Mutating a helical minibinder against a nucleotidyltransferase family protein

The surface covered by the binder on its target, a nucleotidyltransferase family protein from the PVC group of bacteria, was assembled from helix, strand and loop residues. It presented aromatic and aliphatic side chains among polar groups and exposed backbone.

Target sequence: MTETELLVDCLCRLETAGIDYMLVGSMAGNYWGVPRSTHNIDFVIEYDETQVDAIVEAFQDDFFIQQISVAPGLRPPRQFNALDNRSALKVDFFRIAGDEYEFERFGRRKRITLFDQPAWIATAEDVLLQKLRWHTISPTDRQ

The binder was a 64-residue miniprotein that laid two helices against this surface.

Starting sequence: DLEEFLRALQRKYERGMQILQALRDADDEDESDEERRRRARRFERLMLDQVAQSVRDFLEAAAQ

Structure prediction before any mutation:
Amino acid sequence: MTETELLVDCLCRLETAGIDYMLVGSMAGNYWGVPRSTHNIDFVIEYDETQVDAIVEAFQDDFFIQQISVAPGLRPPRQFNALDNRSALKVDFFRIAGDEYEFERFGRRKRITLFDQPAWIATAEDVLLQKLRWHTISPTDRQ
Amino acid sequence: DLEEFLRALQRKYERGMQILQALRDADDEDESDEERRRRARRFERLMLDQVAQSVRDFLEAAAQ
Repeated sequence: MTETELLVDCLCRLETAGIDYMLVGSMAGNYWGVPRSTHNIDFVIEYDETQVDAIVEAFQDDFFIQQISVAPGLRPPRQFNALDNRSALKVDFFRIAGDEYEFERFGRRKRITLFDQPAWIATAEDVLLQKLRWHTISPTDRQ
Repeated sequence: DLEEFLRALQRKYERGMQILQALRDADDEDESDEERRRRARRFERLMLDQVAQSVRDFLEAAAQ
């Protein structure tokens, strides 16, 4: 299973489970033609305690993921991962941080078709801005 | 609840070992033995990291 096939598979699972999400990171950058440093699959998601089991169920048949990895993502550092049982590739999930920028970025997510699969993706502007904030624009991120 | 967590952790580890064994036993004619072993080692590392993270997450929650 290729990285592209895995991405489409994950998108289908998120859509079917009704999980609010947005493709971010290098795969979102690839879509917009932004130079990439890695080939990781990264999602920002919004979920609450009542959706933990739905996330696990959406992925557990083909991924290494359990309730005890997903539930802690409700609290800082707001992340968990799933490992594809077929390719051993990692998929990272980041729960929306509570700051205003992250909330606005999620609201700006764009609806697209990616490899014939409907998807939500971070805007090109926010992909570029996020890369810049890590290195140049946001001095507080360096503290 | 420690007892419930330990049972869930045991099930998680056992599942991880099942998947790892399946990756080690894979017979894909289009894949070299080197590629198969590399993939299994990658899964083992990431799986053990995730199991350890579940322990740290539980301990952190218990400290609060």

All structures and outcomes here were computed rather than measured, so every effect on binding is a prediction.

At the start, the binder's first helix ran past target Ile68, Gln66, Phe64 and Asn85. Its second helix stretched from target Ser87 and Ala88, across Leu83, Phe64 and Asn81, to Ile68 and Pro72. Each mutant was made from, and compared with, the best design so far, called the template.

R38E, in the second helix, left predicted affinity about the same. Neither arginine nor glutamate made a lasting contact with the target, which probably explained why the charge reversal was tolerated. The starting design remained the template.

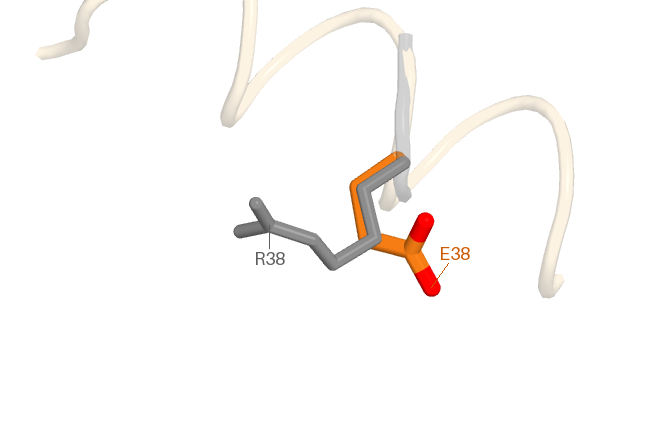
R38E is shown with no target residue near enough to draw; in the close-ups, old side chains are gray, new ones orange and target residues blue. These views use one predicted model apiece and draw its polar contacts as dashes; some don't hold up in repeat predictions, and the text doesn't count them.

R15L, in the first helix, made predicted affinity far lower. Binder Arg15 had only grazed target Asp61, Phe64, Gln66 and Asn85, yet the mutant could not be placed reliably on the target. Arginine may have suited this largely polar patch, with its acidic aspartate, better than leucine did.

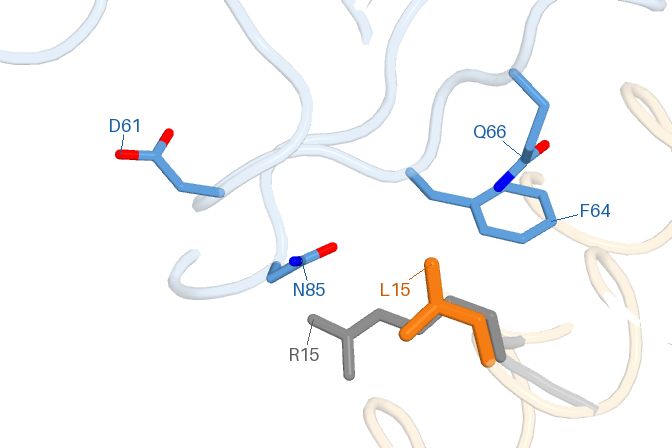
R15L is overlaid on the template's pose beside target Asp61, Phe64, Gln66 and Asn85.

K12H and S54N, one in each helix, together made predicted affinity higher. Binder Lys12 had rested against target Phe64, Gln66 and Ile68 and hydrogen-bonded to Gln66. Histidine gave up that bond, but kept those neighbors and also reached Ile65. Binder Asn54 stayed against target Ile68, exchanging serine's hydrogen bond to that residue's backbone for one to Ser69.

Nearby, binder Gln50 gained a hydrogen bond to target Ser69, binder Val51 met target Phe64, and binder Leu9 replaced Ala8 against target Ile68. The fit thus seemed to have adjusted broadly, and neither mutation could be credited alone. Both were carried forward in the new template.

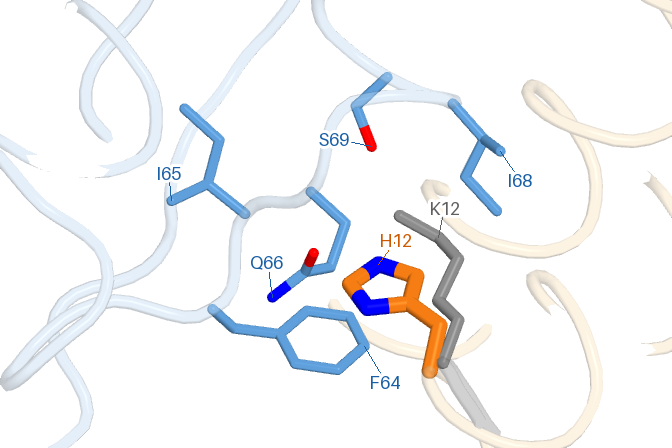
K12H is shown with target Phe64, Ile65, Gln66, Ile68 and Ser69.

With L46F and Q50G, both in the second helix, predicted affinity was far lower. Binder Leu46 had lain against target Leu83 and Lys90, while binder Gln50 had hydrogen-bonded to target Ser69, Asn81 and the backbone of Phe64 and Asn81. No dependable binding arrangement emerged for the mutant. Glycine removed the bonding amide and tends to destabilize helices, making it a likely cause, although the bulkier phenylalanine could have contributed.

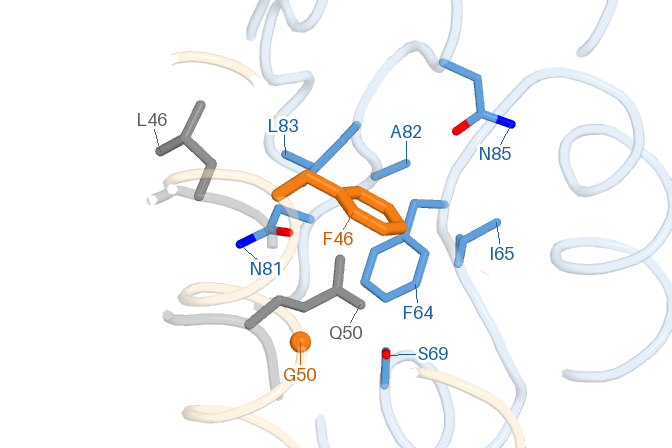
L46F and Q50G are overlaid on the template's pose near target Phe64, Ser69, Asn81 and Leu83.

Pairing H12M with Q50L gave much lower predicted affinity. Binder Met12 missed target Ile65, and binder Val51 left target Phe64. Leucine at position 50 settled against target Phe64, Asn81 and Leu83 but could not reproduce glutamine's hydrogen bonds. Nonpolar contact appeared a poor substitute for them, though the two mutations were not separated.

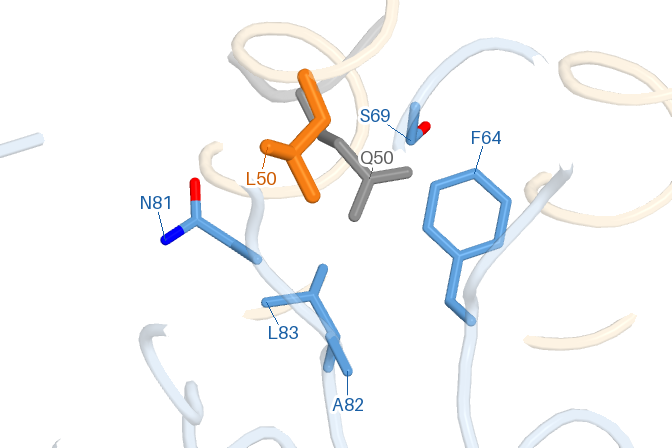
Q50L is shown with target Phe64, Ser69, Asn81, Ala82 and Leu83.

The M47V mutant, altered in the second helix, had far lower predicted affinity. Valine still touched target Phe64, as methionine had, but binder Val51 lost its contact with that residue and binder Gln50 lost its bond to the Phe64 backbone. The short, branched side chain may have shifted how this part of the helix sat on the target.

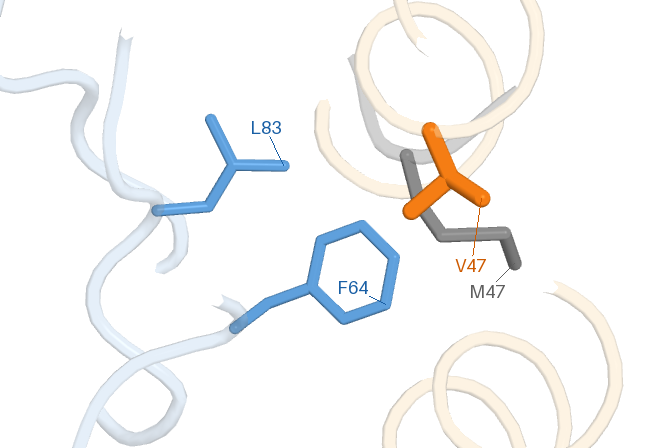
M47V is shown beside target Phe64 and Leu83.

H12V lowered predicted affinity. Valine retained target Phe64, Gln66 and Ile68 but did not reach Ile65. Binder Phe5 and Leu9 came away from target Ile68, and binder Gln50 lost its bond to the target Phe64 backbone. New contacts, from binder Arg15 to target Phe64 and from binder Asn54 to the target Ile68 backbone, apparently did not compensate. This single mutation suggested that histidine helped seat the surrounding residues.

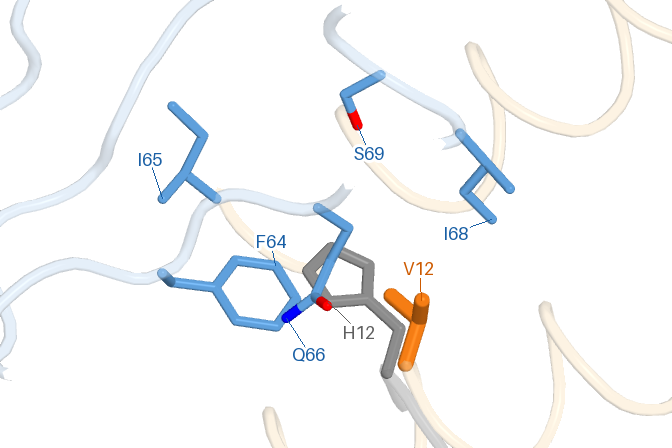
H12V is shown among target Phe64, Ile65, Gln66, Ile68 and Ser69.

When Q50M was combined with N54V, predicted affinity was far lower. Binder Met50 lay against target Phe64, Asn81 and Leu83, and binder Val54 against target Ile68 and Ser69, but the hydrogen bonds of both amides were gone. Covering polar target groups without offering them partners was a plausible cost of the pair.

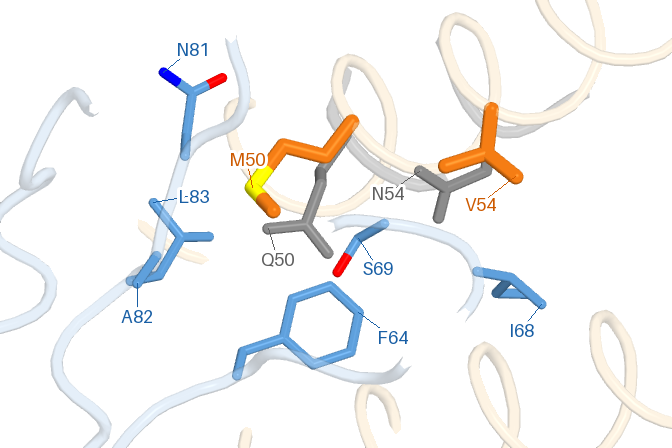
Q50M and N54V are shown with target Phe64, Ile68, Ser69, Asn81 and Leu83.

L46Y left predicted affinity essentially unchanged and was not kept. Tyrosine met target Leu83 and Lys90 just as leucine had. The position evidently had room for a ring, which pointed toward glycine as the main problem in the earlier L46F and Q50G mutant.

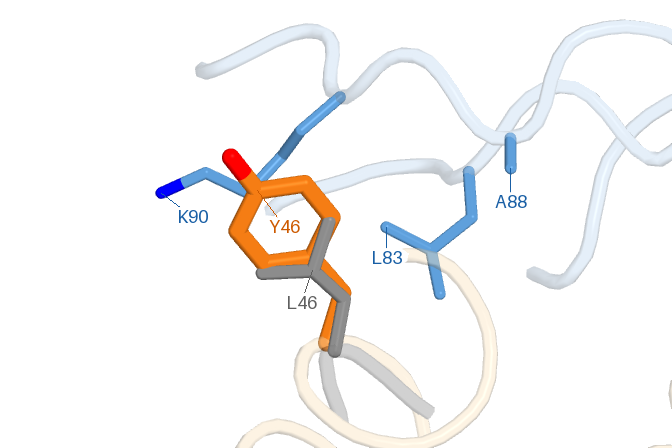
L46Y is shown beside target Leu83, Ala88 and Lys90.

In the mutant carrying H12D and Q50L, predicted affinity was lower. Binder Asp12 kept target Phe64 and Gln66 but lost Ile65 and Ile68, while binder Leu50 touched only target Asn81 and made no hydrogen bonds. Elsewhere, binder Asp57 moved from target Pro72 to Pro77, and new bonds linked binder Arg15 to the target Ile65 backbone and binder Asn54 to target Gln66. This rearrangement may have made up for part of the loss.

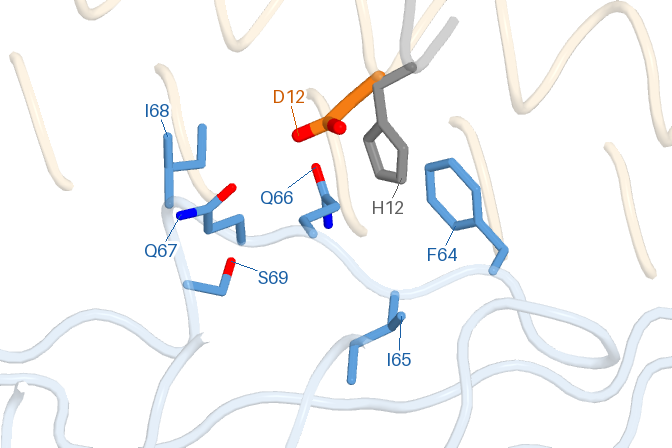
H12D is shown with target Phe64, Ile65, Gln66, Gln67, Ile68 and Ser69.

A8Y and L9F, adjacent in the first helix, produced much lower predicted affinity. Binder Ala8 had only brushed target Ile68, with binder Leu9 making fuller contact. Both new rings lay against Ile68, but binder His12 lost target Ile65. Their combined bulk may have displaced the helix.

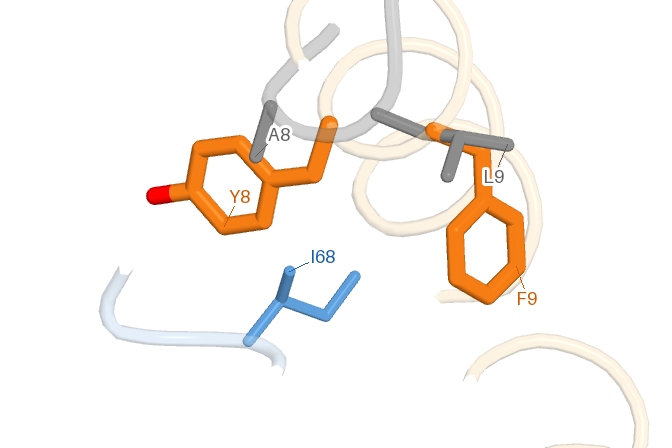
A8Y and L9F are shown beside target Ile68.

R39K, in the second helix, made no appreciable difference to predicted affinity and was not retained. Like arginine, lysine rested on target Ser87 and Ala88 and hydrogen-bonded to the backbone of target Arg86. Either long, basic side chain seemed to suit this loop.

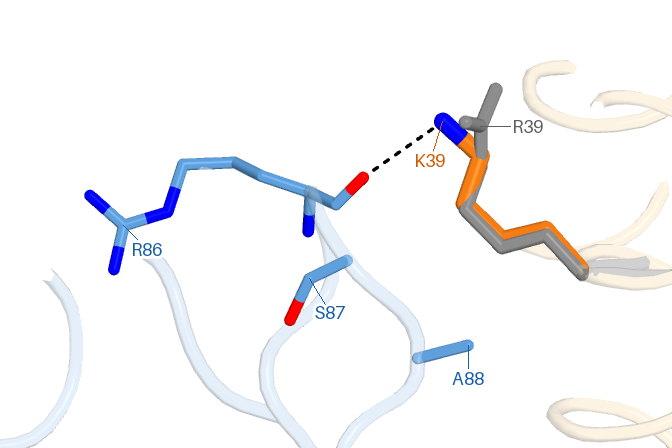
R39K is shown with target Arg86, Ser87 and Ala88.

With V51D, predicted affinity was far lower. Binder Val51 had sat against target Phe64, and the mutant yielded no trustworthy model of the complex. A charged carboxylate was probably costly to bury beside that nonpolar ring.

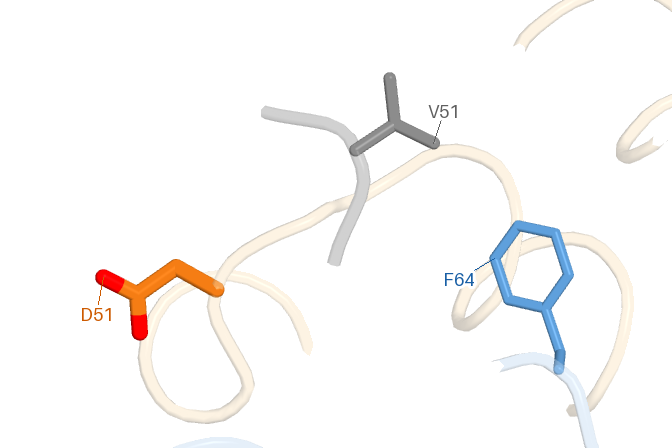
V51D is overlaid on the template's pose beside target Phe64.

L23S, in the first helix, gave lower predicted affinity. Leucine had only skimmed target Asn85 and Arg86, and serine made no consistent contact. Binder Ile19 also came away from target Phe64. These small changes did not clearly explain the result, and leucine may instead have supported the binder's own fold.

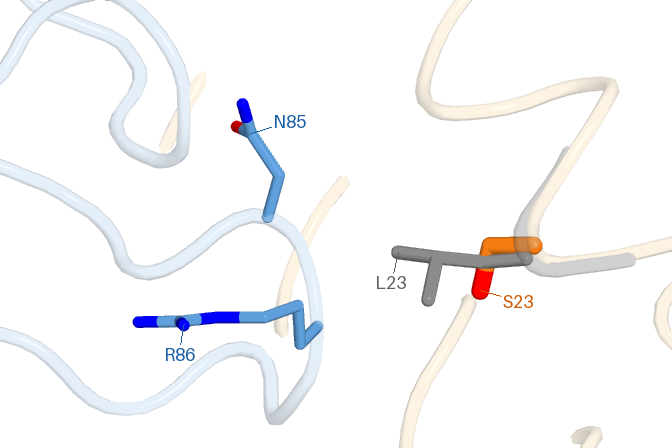
L23S is shown near target Asn85 and Arg86.

Combining M47W with N54L made predicted affinity much lower. Binder Trp47 still met target Phe64, and binder Leu54 still met target Ile68 but lacked asparagine's bond to target Ser69. Binder Gln50 lost both its contact and its backbone bond with target Phe64, and binder His12 lost target Ile65. Crowding by tryptophan, loss of the amide, or both could have been responsible.

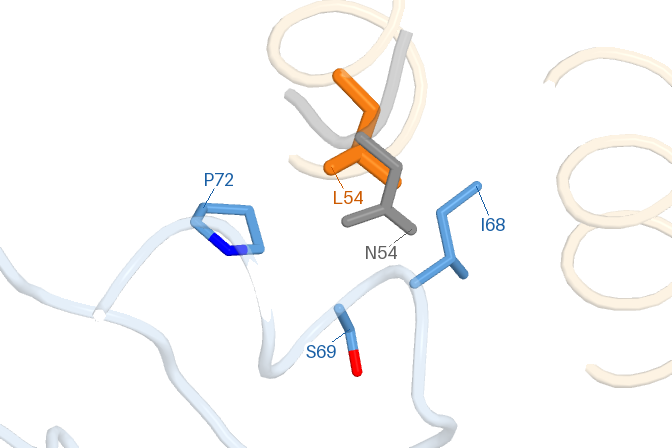
N54L is shown with target Ile68, Ser69 and Pro72.

The H12R mutant had far lower predicted affinity. Histidine had fitted among target Phe64, Ile65, Gln66 and Ile68, whereas with arginine the binder's placement became uncertain. Since lysine had been accommodated here at the start, the size and shape of arginine seemed a likelier cause than positive charge alone.

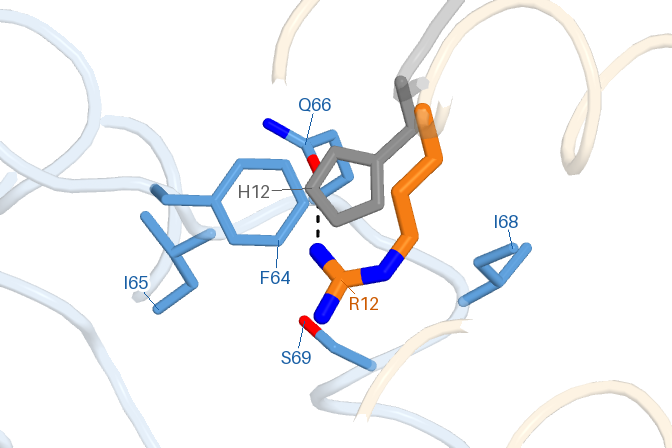
H12R is shown among target Phe64, Ile65, Gln66, Ile68 and Ser69.

R56I, in the second helix, made predicted affinity higher. Neither side chain made a lasting contact with the target, and binder Ile19 lost its contact with target Phe64, so the contacts did not explain the gain. An effect within the binder itself was possible. The mutation joined K12H and S54N in the new template.

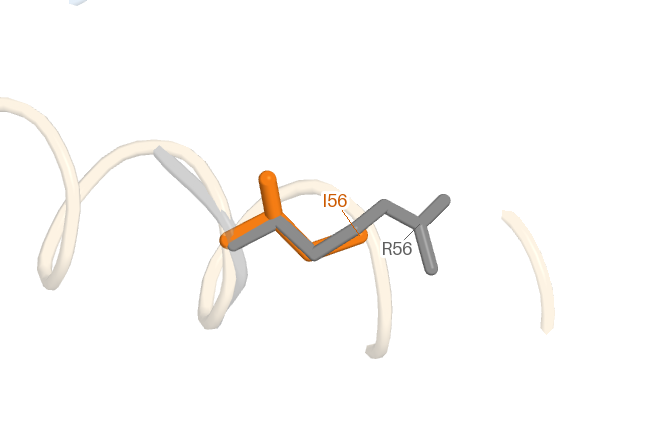
R56I is shown with no target residue near enough to draw.

L23Q and M47F together gave far lower predicted affinity. Binder Gln23 replaced leucine's glancing contacts with a hydrogen bond to the backbone of target Asn85, and binder Phe47 lay against target Phe64 as methionine had. These contacts did not account for the drop. Every mutant that replaced binder Met47 fared badly, hinting that its flexible, unbranched shape mattered, though only M47V tested that position alone.

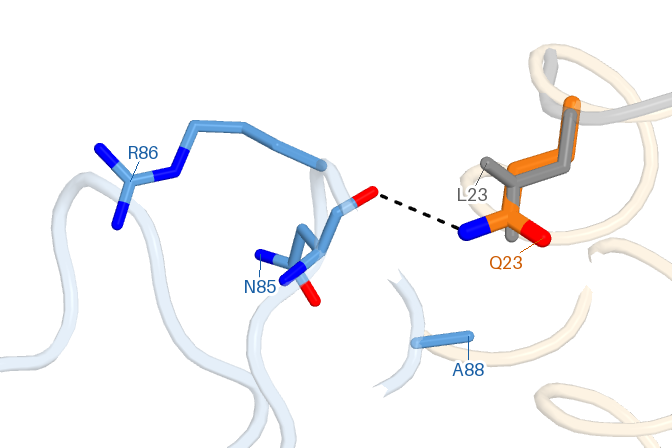
L23Q is shown with target Asn85, Arg86 and Ala88.

After V51I, predicted affinity stayed level, and the template was unchanged. Isoleucine met target Phe64 as valine had, suggesting room for a slightly larger nonpolar side chain but no benefit from it.

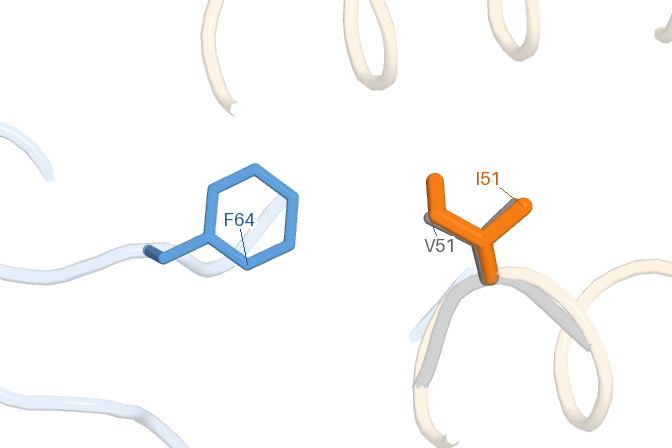
V51I is shown beside target Phe64.

The best design overall carried K12H, S54N and R56I. Its predicted affinity was far higher than that of the starting design, and its interface was modeled with confidence.

Final sequence: DLEEFLRALQRHYERGMQILQALRDADDEDESDEERRRRARRFERLMLDQVAQNVIDFLEAAAQ

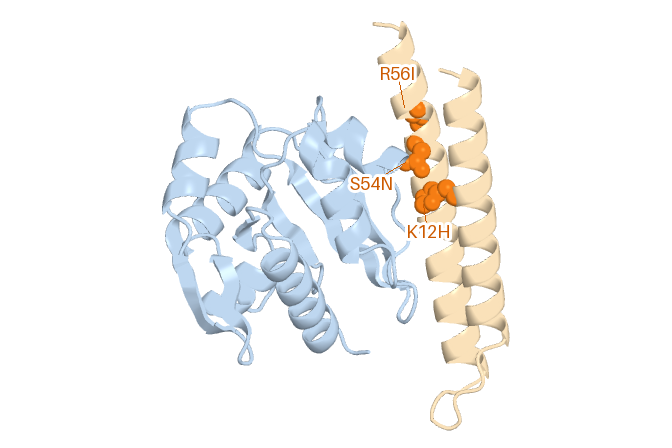
The final complex is shown with the target in pale blue, the binder in pale orange and the side chains changed by K12H, S54N and R56I as orange spheres.

The predictions favored a binder that covered the target's nonpolar side chains while pairing with the polar groups between them. Binder Phe43, Met47 and Val51 gathered around target Phe64, with methionine preferred at position 47 and valine or isoleucine at 51. Binder Phe5 and Leu9 covered target Ile68, and leucine or tyrosine at position 46 covered target Leu83 and Lys90. Histidine at binder position 12 spanned target Phe64, Ile65, Gln66 and Ile68. The amides of binder Gln50 and Asn54 both bonded to target Ser69, with Gln50 also engaging target Asn81 and the Phe64 backbone. Long, basic side chains at binder positions 39 and 42 held target Ser87 and Ala88.

The predictions also favored binder Arg15, Leu23 and Ile56, despite their having little or no target contact. They disfavored mutants that removed the amide at position 50, put an acidic side chain at 51, replaced His12 or Met47, or placed aromatic rings at both 8 and 9.